Researcher: The target is an HPt domain-containing protein from Rhodobacterales.

Target sequence: MIALAERERLFEQRVQKTRARFVANLPERLEAIREAARSSEATDGRETQLRKVHRLLHDMAGSAAMLELAEIETSVRRALEIAEEADVRNSPFNREELFLIEAALFDIQATADRTHTKNRTDTA

Starting minibinder: MSSRLKYLEKIIERMDKDPIGYSPDHYINLFIALLDEEELKEAIEYLKEFKKKNKNFTYEDLYNAVREFLIKRRDKLKKQQ

Backbone model:
């Protein structure tokens, strides 16, 4: 049995693949959050838009933390604070909150693009 | 500390800090994504046994079962060191 070292190597590959998939899926996840944030109406007694925005950002922050994407996690937590305050208040995003959360969502993608570009070494 | 033990401890720590009812599917999915094939087989059998013994389990029950499996896994890996 080629034991612990090989298992560790394969595990690291799986973590790296999961990290790459997380970054690749960010545009889709961010768009889902934008749609929820702009929606004025909850569906059929299911999760409210505020609760959905809060949950999606919380999930994103947790994934970034577990995958050791610290800069992305920090940017996501800024957006999460906005959503958390609105959810506790239990009222729709006002105009200023919508502006702030849109800017924060843009910053998440910009942060991901910056950290991904750094690993490509195109400037060398 | 091994990379697998490090991530396992991080998952358990997050599950302890976060409200169970907030994103239960998230932690289950993250747990599954990080298992190798042997660990996944063990987890599947563990969850099958859990479901046999707990016909009317809640999502919270499932969440706690997963956490308990992870703790046992952590303790096993520490002994193998």
């Amino acid at each position: 049995m080629i034991a612990l070292a090989e298992r560790e190597r394969l595990f690291e590959q799986r973590v790296q693949k999961t990290r790459a998939r997380f970054v690749a899926n960010l545009p889709e996840r961010l768009e889902a959050i934008r749609e929820a944030a702009r929606s004025s109406e909850a569906t059929d007694g299911r999760e409210t838009q505020l609760r959905k925005v809060h949950r999606l950002l919380h999930d994103m922050a947790g994934s970034a933390a577990m995958l050791e994407l610290a800069e992305i996690e920090t940017s996501v937590r800024r957006a999460l604070e906005i959503a958390e305050e609105a959810d506790v208040r239990n009222s729709p995003f006002n105009r200023e909150e919508l502006f702030l959360i849109e800017a924060a969502l843009f910053d998440i993608q910009a942060t991901a693009d910056r950290t991904h570009t750094k690993n490509r070494t195109d400037t060398a | 500390m091994s990379s697998r033990l490090k991530y396992l401890e991080k998952i358990i720590e997050r599950m302890d800090k976060d409200p169970i009812g907030y994103s239960p599917d998230h932690y289950i999915n993250l747990f599954i994504a990080l298992l190798d094939e042997e660990e996944l087989k063990e987890a599947i059998e563990y969850l099958k046994e859990f479901k046999k013994k707990n016909k009317n389990f809640t999502y919270e029950d499932l969440y706690n079962a997963v956490r308990e499996f992870l703790i046992k896994r952590r303790d096993k890996l520490k002994k193998q060191q």

All structures and outcomes here are computed predictions, not measurements.

The first step puts isoleucine in place of binder Tyr7 and aspartate in place of Tyr22. Tyr7 touches target Phe11, Val15 and Met66 and hydrogen-bonds to Glu68, while Tyr22 rests against target His58. What happens?

Modeller: The pair is expected to hurt, so the starting design remains our baseline. No reliable pose emerges, though losing two aromatic rings may cost packing.

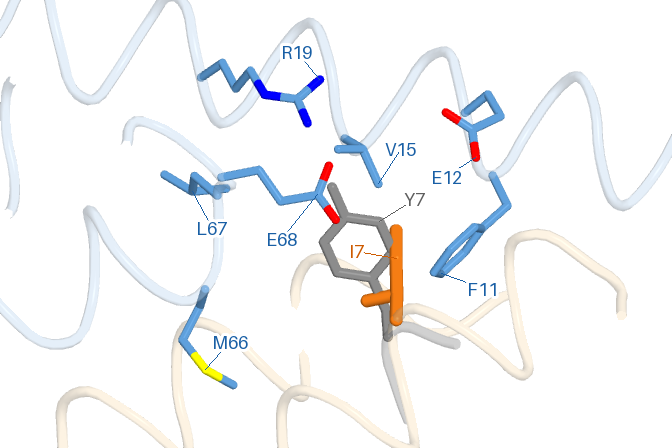
Isoleucine (orange) in place of Tyr7 (gray), with target residues including Phe11, Val15 and Met66 in blue. Throughout, dashed lines are the polar contacts of just the one model drawn; only those that persist from model to model count as bonds in the text.

Researcher: What about histidine in place of Tyr7, alanine in place of Tyr22, threonine in place of Leu35 and aspartate in place of Glu38? Leu35 grazes target Arg14, and Glu38 salt-bridges target Arg7.

Modeller: These are also expected to hurt. The binder's placement is uncertain, and no single swap can be blamed.

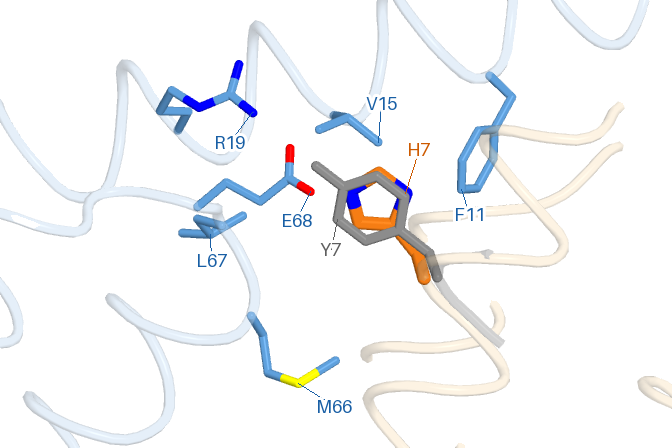
Histidine in place of Tyr7, overlaid on the earlier pose near target Phe11, Val15 and Met66.

Researcher: Next come asparagine in place of Tyr7 and of Ser23, and glutamate in place of Ala33 and of Asp36. On the target, Ser23 brushes Asp59, Ala33 brushes Arg14 and Thr18, and Asp36 brushes Arg7 and Arg14.

Modeller: This step is expected to hurt, with no dependable pose. Small, polar asparagine may suit Tyr7's hydrophobic surroundings poorly.

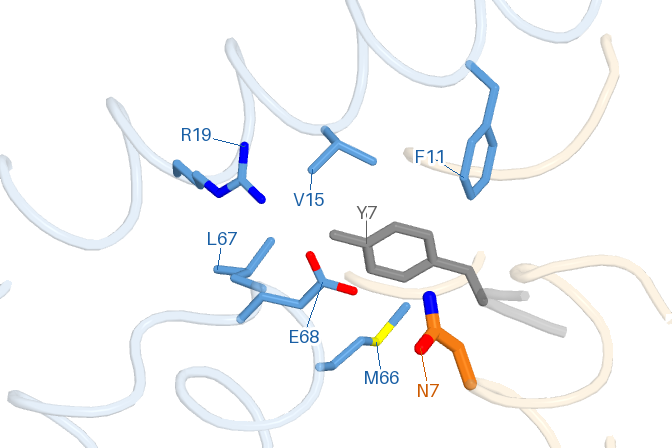
Asparagine in place of Tyr7, near target Phe11, Val15 and Met66.

Researcher: And proline in place of Ser3, with methionine in place of Ile11? Ser3 touches target Phe11 and hydrogen-bonds to Glu8 and Glu12; Ile11 meets target Met66.

Modeller: Together they are expected to help, and both enter the baseline. Pro3 lies against target Glu8, Phe11 and Glu12, Met11 keeps the Met66 contact, and binder Arg4 gains a salt bridge to Glu8. Proline may steady the start of the first helix.

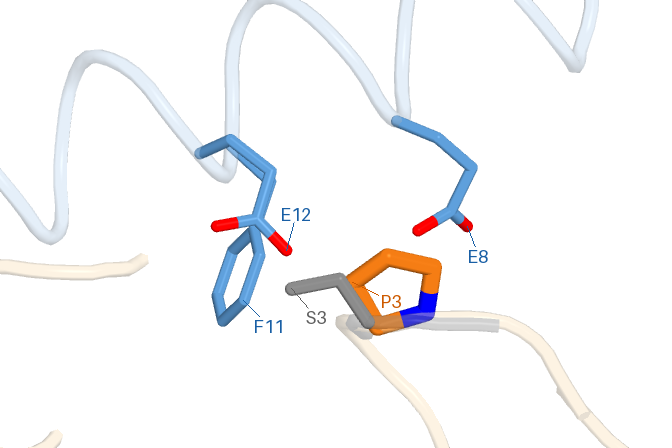
Proline in place of Ser3, beside target Glu8, Phe11 and Glu12.

Researcher: How does tyrosine fare in place of Asp36, a loop residue now salt-bridged to target Arg7?

Modeller: It is expected to hurt badly, leaving the pose unresolved. Trading a complementary charge for a bulky neutral ring is the likely cause.

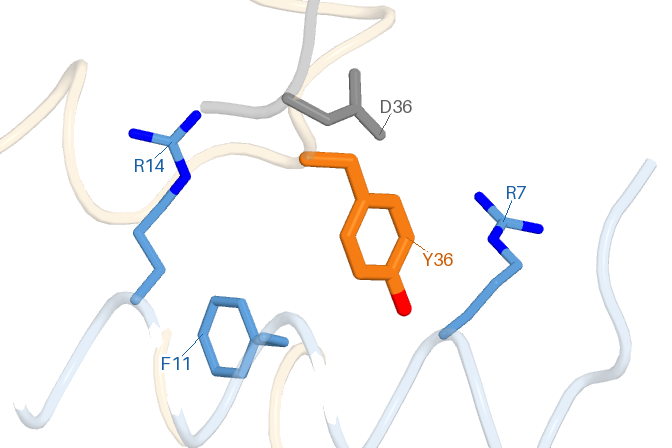
Tyrosine in place of Asp36, near target Arg7, Phe11 and Arg14.

Researcher: Take valine in place of Lys10, proline in place of Arg14, phenylalanine in place of Leu30 and arginine in place of Gln81. The first three touch target Met66, with Lys10 and Arg14 also bridging to target Glu68 and Glu73 respectively. Gln81 has no lasting partner.

Modeller: These are expected to hurt greatly. There is no trustworthy pose, but proline this far into the first helix could break it.

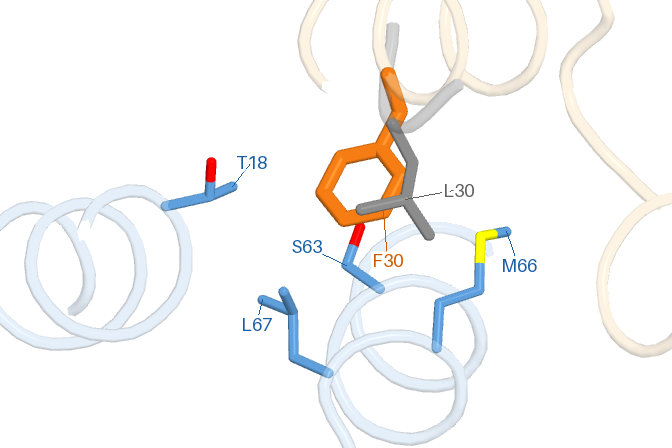
Phenylalanine in place of Leu30, near target Ser63, Met66 and Leu67.

Researcher: What of asparagine in place of Pro3 and of Gln81, methionine in place of Arg4, and leucine in place of His26? Pro3 and Arg4 both touch target Glu8 and Phe11; His26 hydrogen-bonds to target Asp59 and Ser63.

Modeller: Little change is expected, and the baseline stays. Asn3 hydrogen-bonds to target Glu8 and Glu12, Met4 retains packing there on Glu8 and Phe11, and Leu26 meets target Gly62 and Ser63. Gains may offset losses.

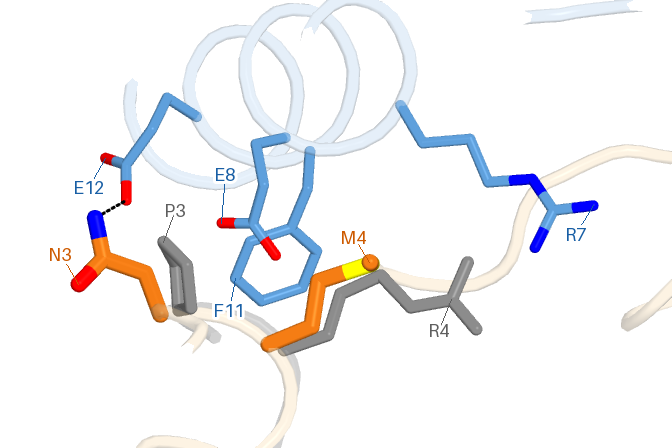
Methionine in place of Arg4 and asparagine in place of Pro3, near target Glu8, Phe11 and Glu12.

Researcher: And phenylalanine in place of Tyr7, which currently touches target Phe11, Val15 and Met66?

Modeller: That is expected to help, and it carries forward. The ring still meets Phe11 and Met66, although binder Lys10 loses its salt bridge. This hydrophobic patch seems to prefer a large ring without the hydroxyl, which had already lost its bond to target Glu68.

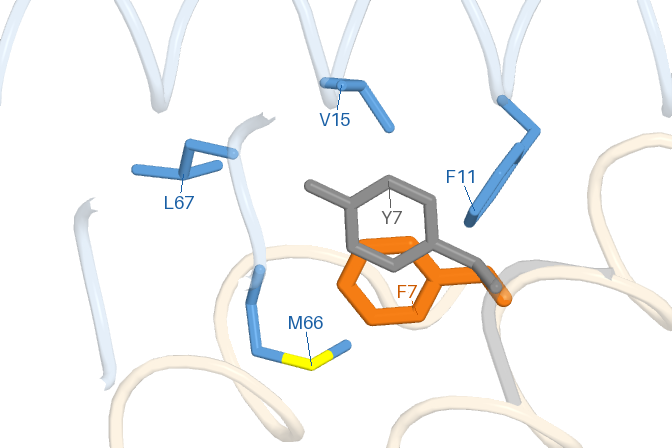
Phenylalanine in place of Tyr7, among target Phe11, Val15 and Met66.

Researcher: Now glutamate in place of Asp18 and of Gln80, and phenylalanine in place of Ile20 and of Ile28. Asp18 touches target His58, Gln80 skims target Leu4, and neither isoleucine has a steady target contact.

Modeller: The set is expected to help greatly and joins the baseline. Glu18 hydrogen-bonds to target His58 and bridges to Arg77, while Glu80 pairs with target Arg7. Phe20 only grazes His58, and Phe28 stays off the interface. Acids reaching target arginines may explain the gain, though no swap is isolated.

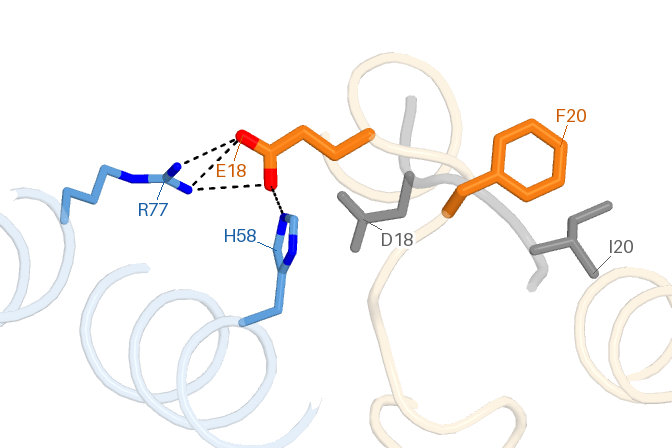
Glutamate in place of Asp18 and phenylalanine in place of Ile20, with target His58 and Arg77.

Researcher: What about aspartate in place of Leu34? This second-helix leucine nestles against target Phe11, Arg14 and Val15, with a backbone hydrogen bond to that arginine.

Modeller: It is expected to hurt severely, with no clear pose. Burying a charge against Phe11 and Val15 is probably costly, even beside an arginine.

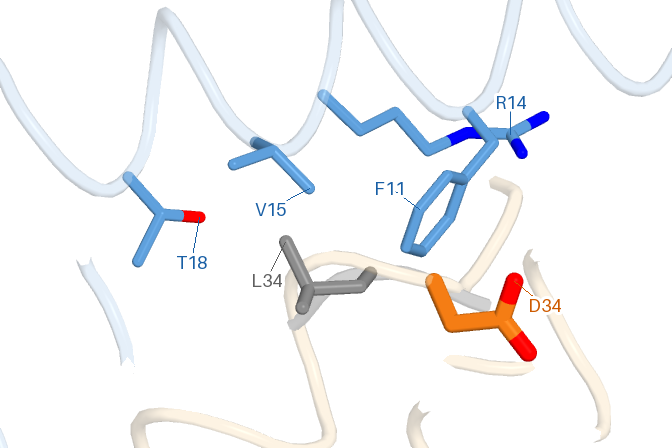
Aspartate in place of Leu34, near target Phe11, Arg14 and Val15.

Researcher: And glutamine in place of His26, which hydrogen-bonds to target Ser63 and the Asp59 backbone?

Modeller: This too is expected to hurt greatly. Glutamine keeps both bonds, and although binder Ser23 loses one to target Arg55, the contacts hardly explain so large an effect.

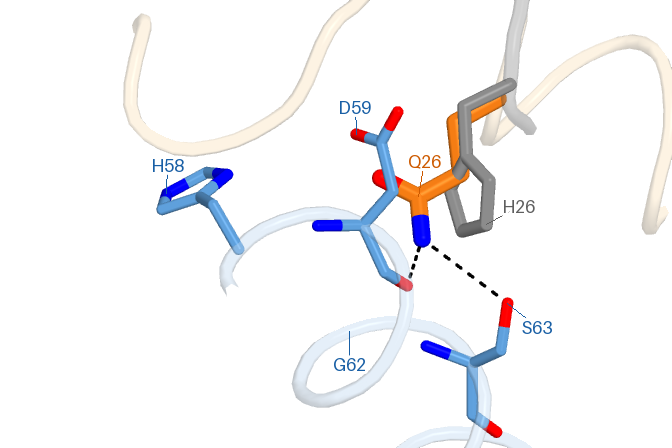
Glutamine in place of His26, beside target Asp59 and Ser63.

Researcher: Consider phenylalanine in place of binder Arg14, proline in place of Tyr22, alanine in place of Pro24 and glutamate in place of Ala33. The arginine touches target Ala65, Met66 and Glu73 and sits near Arg77. Tyr22 meets target His58 and Asp59, Pro24 has no steady partner, and Ala33 skims target Arg14 and Thr18.

Modeller: These are expected to help, giving a new baseline. Phe14 covers target His58, Gly62, Ala65 and Met66; Pro22 meets target Arg51 and Arg55; Glu33 hydrogen-bonds to target Thr18 and bridges to Arg21. Ala24 stays clear. Broader packing, the new charge pair and less repulsion from Arg77 could all contribute.

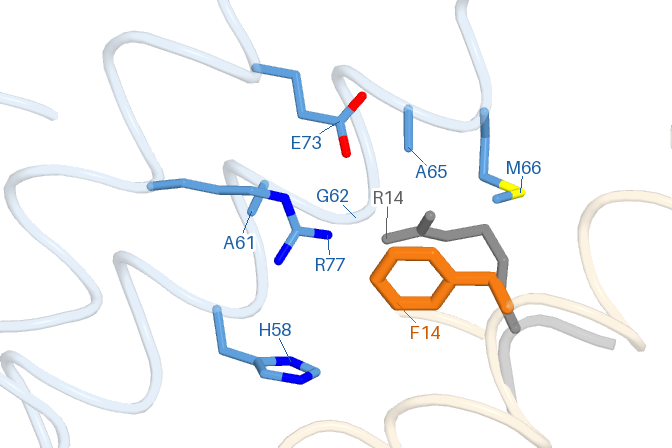
Phenylalanine in place of binder Arg14, near target His58, Gly62, Ala65 and Met66.

Researcher: Next are arginine in place of Pro3, valine in place of Lys10, glutamine in place of Phe14 and isoleucine in place of Glu33. Pro3 sits by target Glu8, Lys10 again bridges to target Glu68, and the others make the contacts just described.

Modeller: The combination is expected to hurt badly. Arg3 bridges to target Glu12 and Glu68, but Val10 and Ile33 forfeit salt bridges, and Gln14 leaves target Ala65 and Met66. Those losses probably dominate.

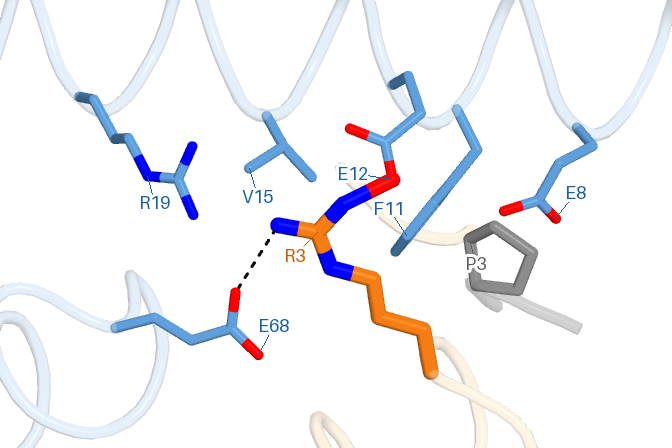
Arginine in place of Pro3, near target Phe11, Glu12, Arg19 and Glu68.

Researcher: How about leucine in place of Arg4, tyrosine in place of Lys10, isoleucine in place of Leu34 and proline in place of Glu39? The charged residues bridge to target Glu8, Glu68 and Arg7 respectively; Leu34 touches target Phe11, Arg14 and Val15.

Modeller: They are expected to hurt. Those bridges vanish, and hydrophobic contact apparently cannot compensate, although Leu4 and Ile34 still reach target Phe11 and Tyr10 meets target Met66.

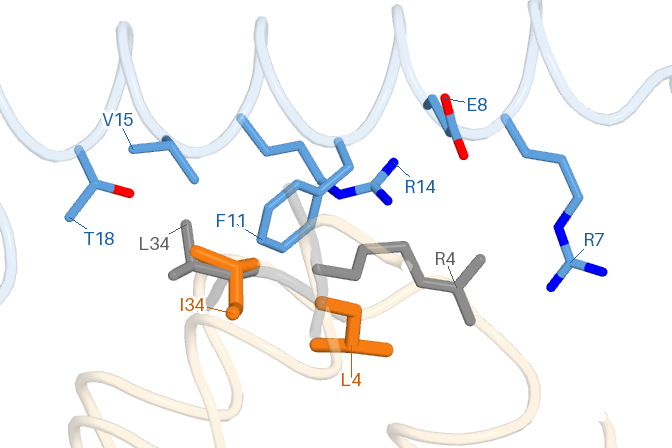
Isoleucine in place of Leu34 and leucine in place of Arg4, near target Glu8, Phe11 and Val15.

Researcher: And phenylalanine in place of Tyr27, which hydrogen-bonds to target His58 and lies against it and Gly62?

Modeller: Removing that hydroxyl is expected to hurt greatly. Phe27 keeps only Gly62, and binder Phe20 loses target His54 and Arg55. The hydrogen bond may position this whole region.

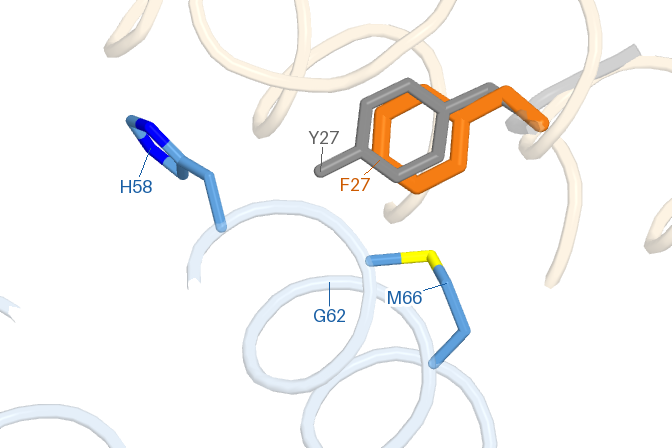
Phenylalanine in place of Tyr27, near target His58, Gly62 and Met66.

Researcher: What of arginine in place of Lys10, which contacts target Met66 and Glu68, and lysine in place of Asn64, which is off the interface?

Modeller: No real difference is expected, so neither is kept. Arg10 preserves the Glu68 salt bridge, probably doing lysine's job, and hydrogen-bonds to the Met66 backbone. Lys64 finds no steady partner.

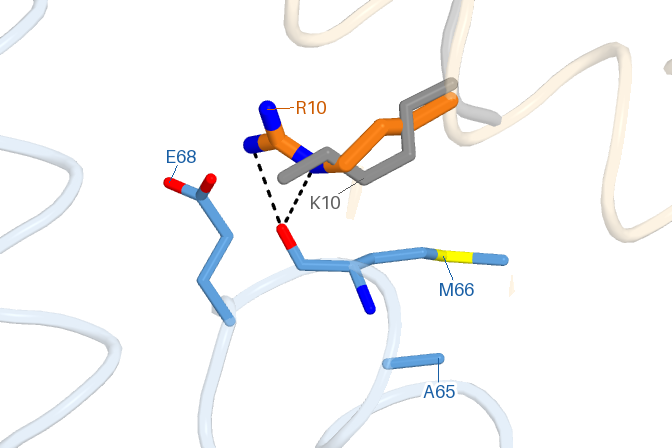
Arginine in place of Lys10, beside target Ala65, Met66 and Glu68.

Researcher: Take asparagine in place of Arg4, isoleucine in place of Phe14, phenylalanine in place of Tyr27 and methionine in place of Leu30. Arg4 pairs with target Glu8, both rings touch target His58, and Leu30 meets target Met66.

Modeller: This step is expected to hurt severely. Asn4 keeps only target Phe11. The others all reach Met66, but none touches His58, a plausible cause given how Phe27 fares alone.

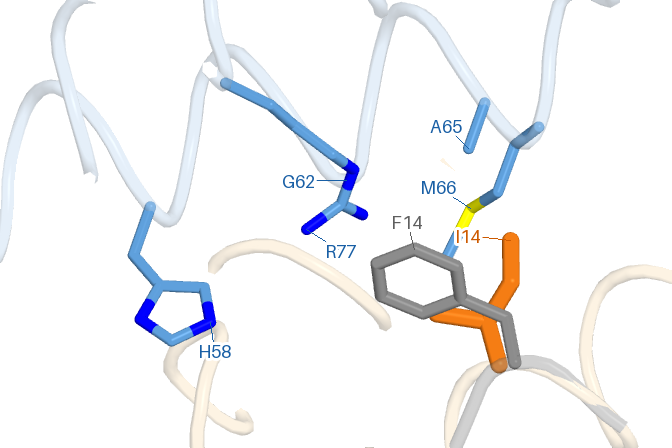
Isoleucine in place of Phe14, near target His58, Ala65 and Met66.

Researcher: Now isoleucine in place of Arg4, arginine in place of Phe20, leucine in place of Ser23 and glutamate in place of Asp36. Arg4 and Asp36 bridge to target Glu8 and Arg7 respectively. Phe20 touches target Arg51, His54, Arg55 and His58, and Ser23 hydrogen-bonds to target His58 and Asp59.

Modeller: Together they are expected to hurt badly. Glu36 keeps its bridge, but Ile4 holds only target Phe11, Leu23 merely touches His58, and Arg20 disengages, perhaps repelled by the target's arginines.

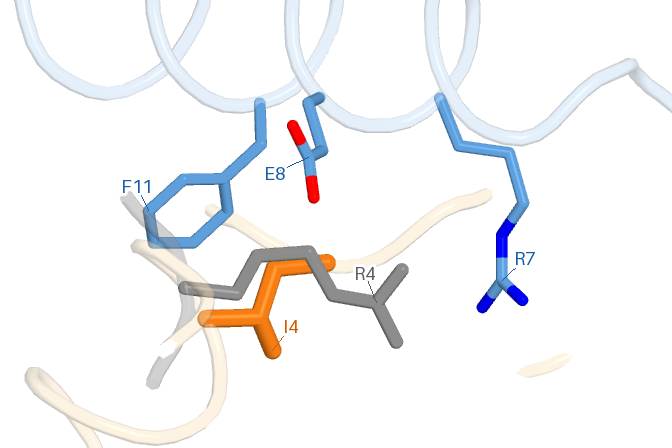
Isoleucine in place of Arg4, near target Arg7, Glu8 and Phe11.

Researcher: And leucine in place of Gln81, which brushes target Leu4?

Modeller: It is expected to make little difference and is not kept. Leucine settles against Leu4, but a chain end may be too mobile to matter.

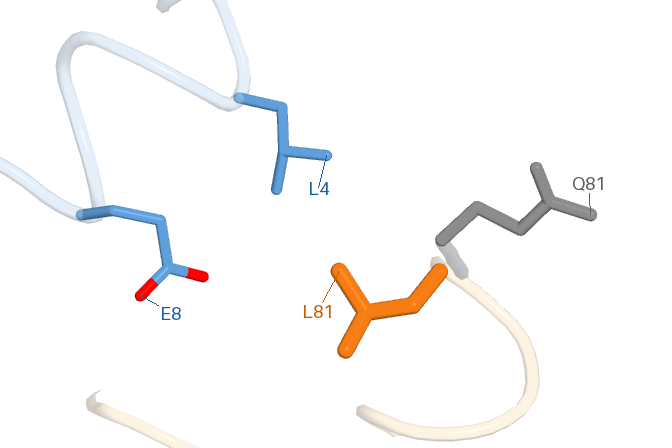
Leucine in place of Gln81, near target Leu4 and Glu8.

Researcher: Which design is best overall?

Modeller: The baseline from step twelve, predicted to be far better than the start. It carries the new residues Pro3, Phe7, Met11, Phe14, Glu18, Phe20, Pro22, Ala24, Phe28, Glu33 and Glu80.

Final sequence: MSPRLKFLEKMIEFMDKEPFGPSADHYFNLFIELLDEEELKEAIEYLKEFKKKNKNFTYEDLYNAVREFLIKRRDKLKKEQ

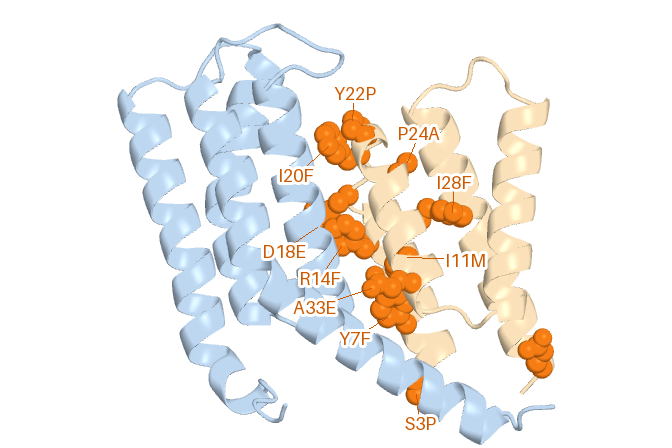
The final complex, with the target pale blue, the binder pale orange and changed side chains as orange spheres.

Researcher: What does this target want from a binder?

Modeller: The predictions favor hydrophobic cover over target Phe11 and Met66, bordered by specific polar contacts. Single swaps give the clearest evidence: binder Phe7 and Leu34 for packing, Tyr27 with its hydroxyl for target His58, His26 by target Asp59 and Ser63, and Asp36 opposite target Arg7.

Grouped swaps suggest, less firmly, aromatic rings at binder positions 14 and 20, glutamates at 18 and 33 facing target arginines, and a positive charge at 10. The predictions argue against aspartate at 34, tyrosine at 36, glutamine at 26 and phenylalanine at 27, and against giving up several salt bridges at once.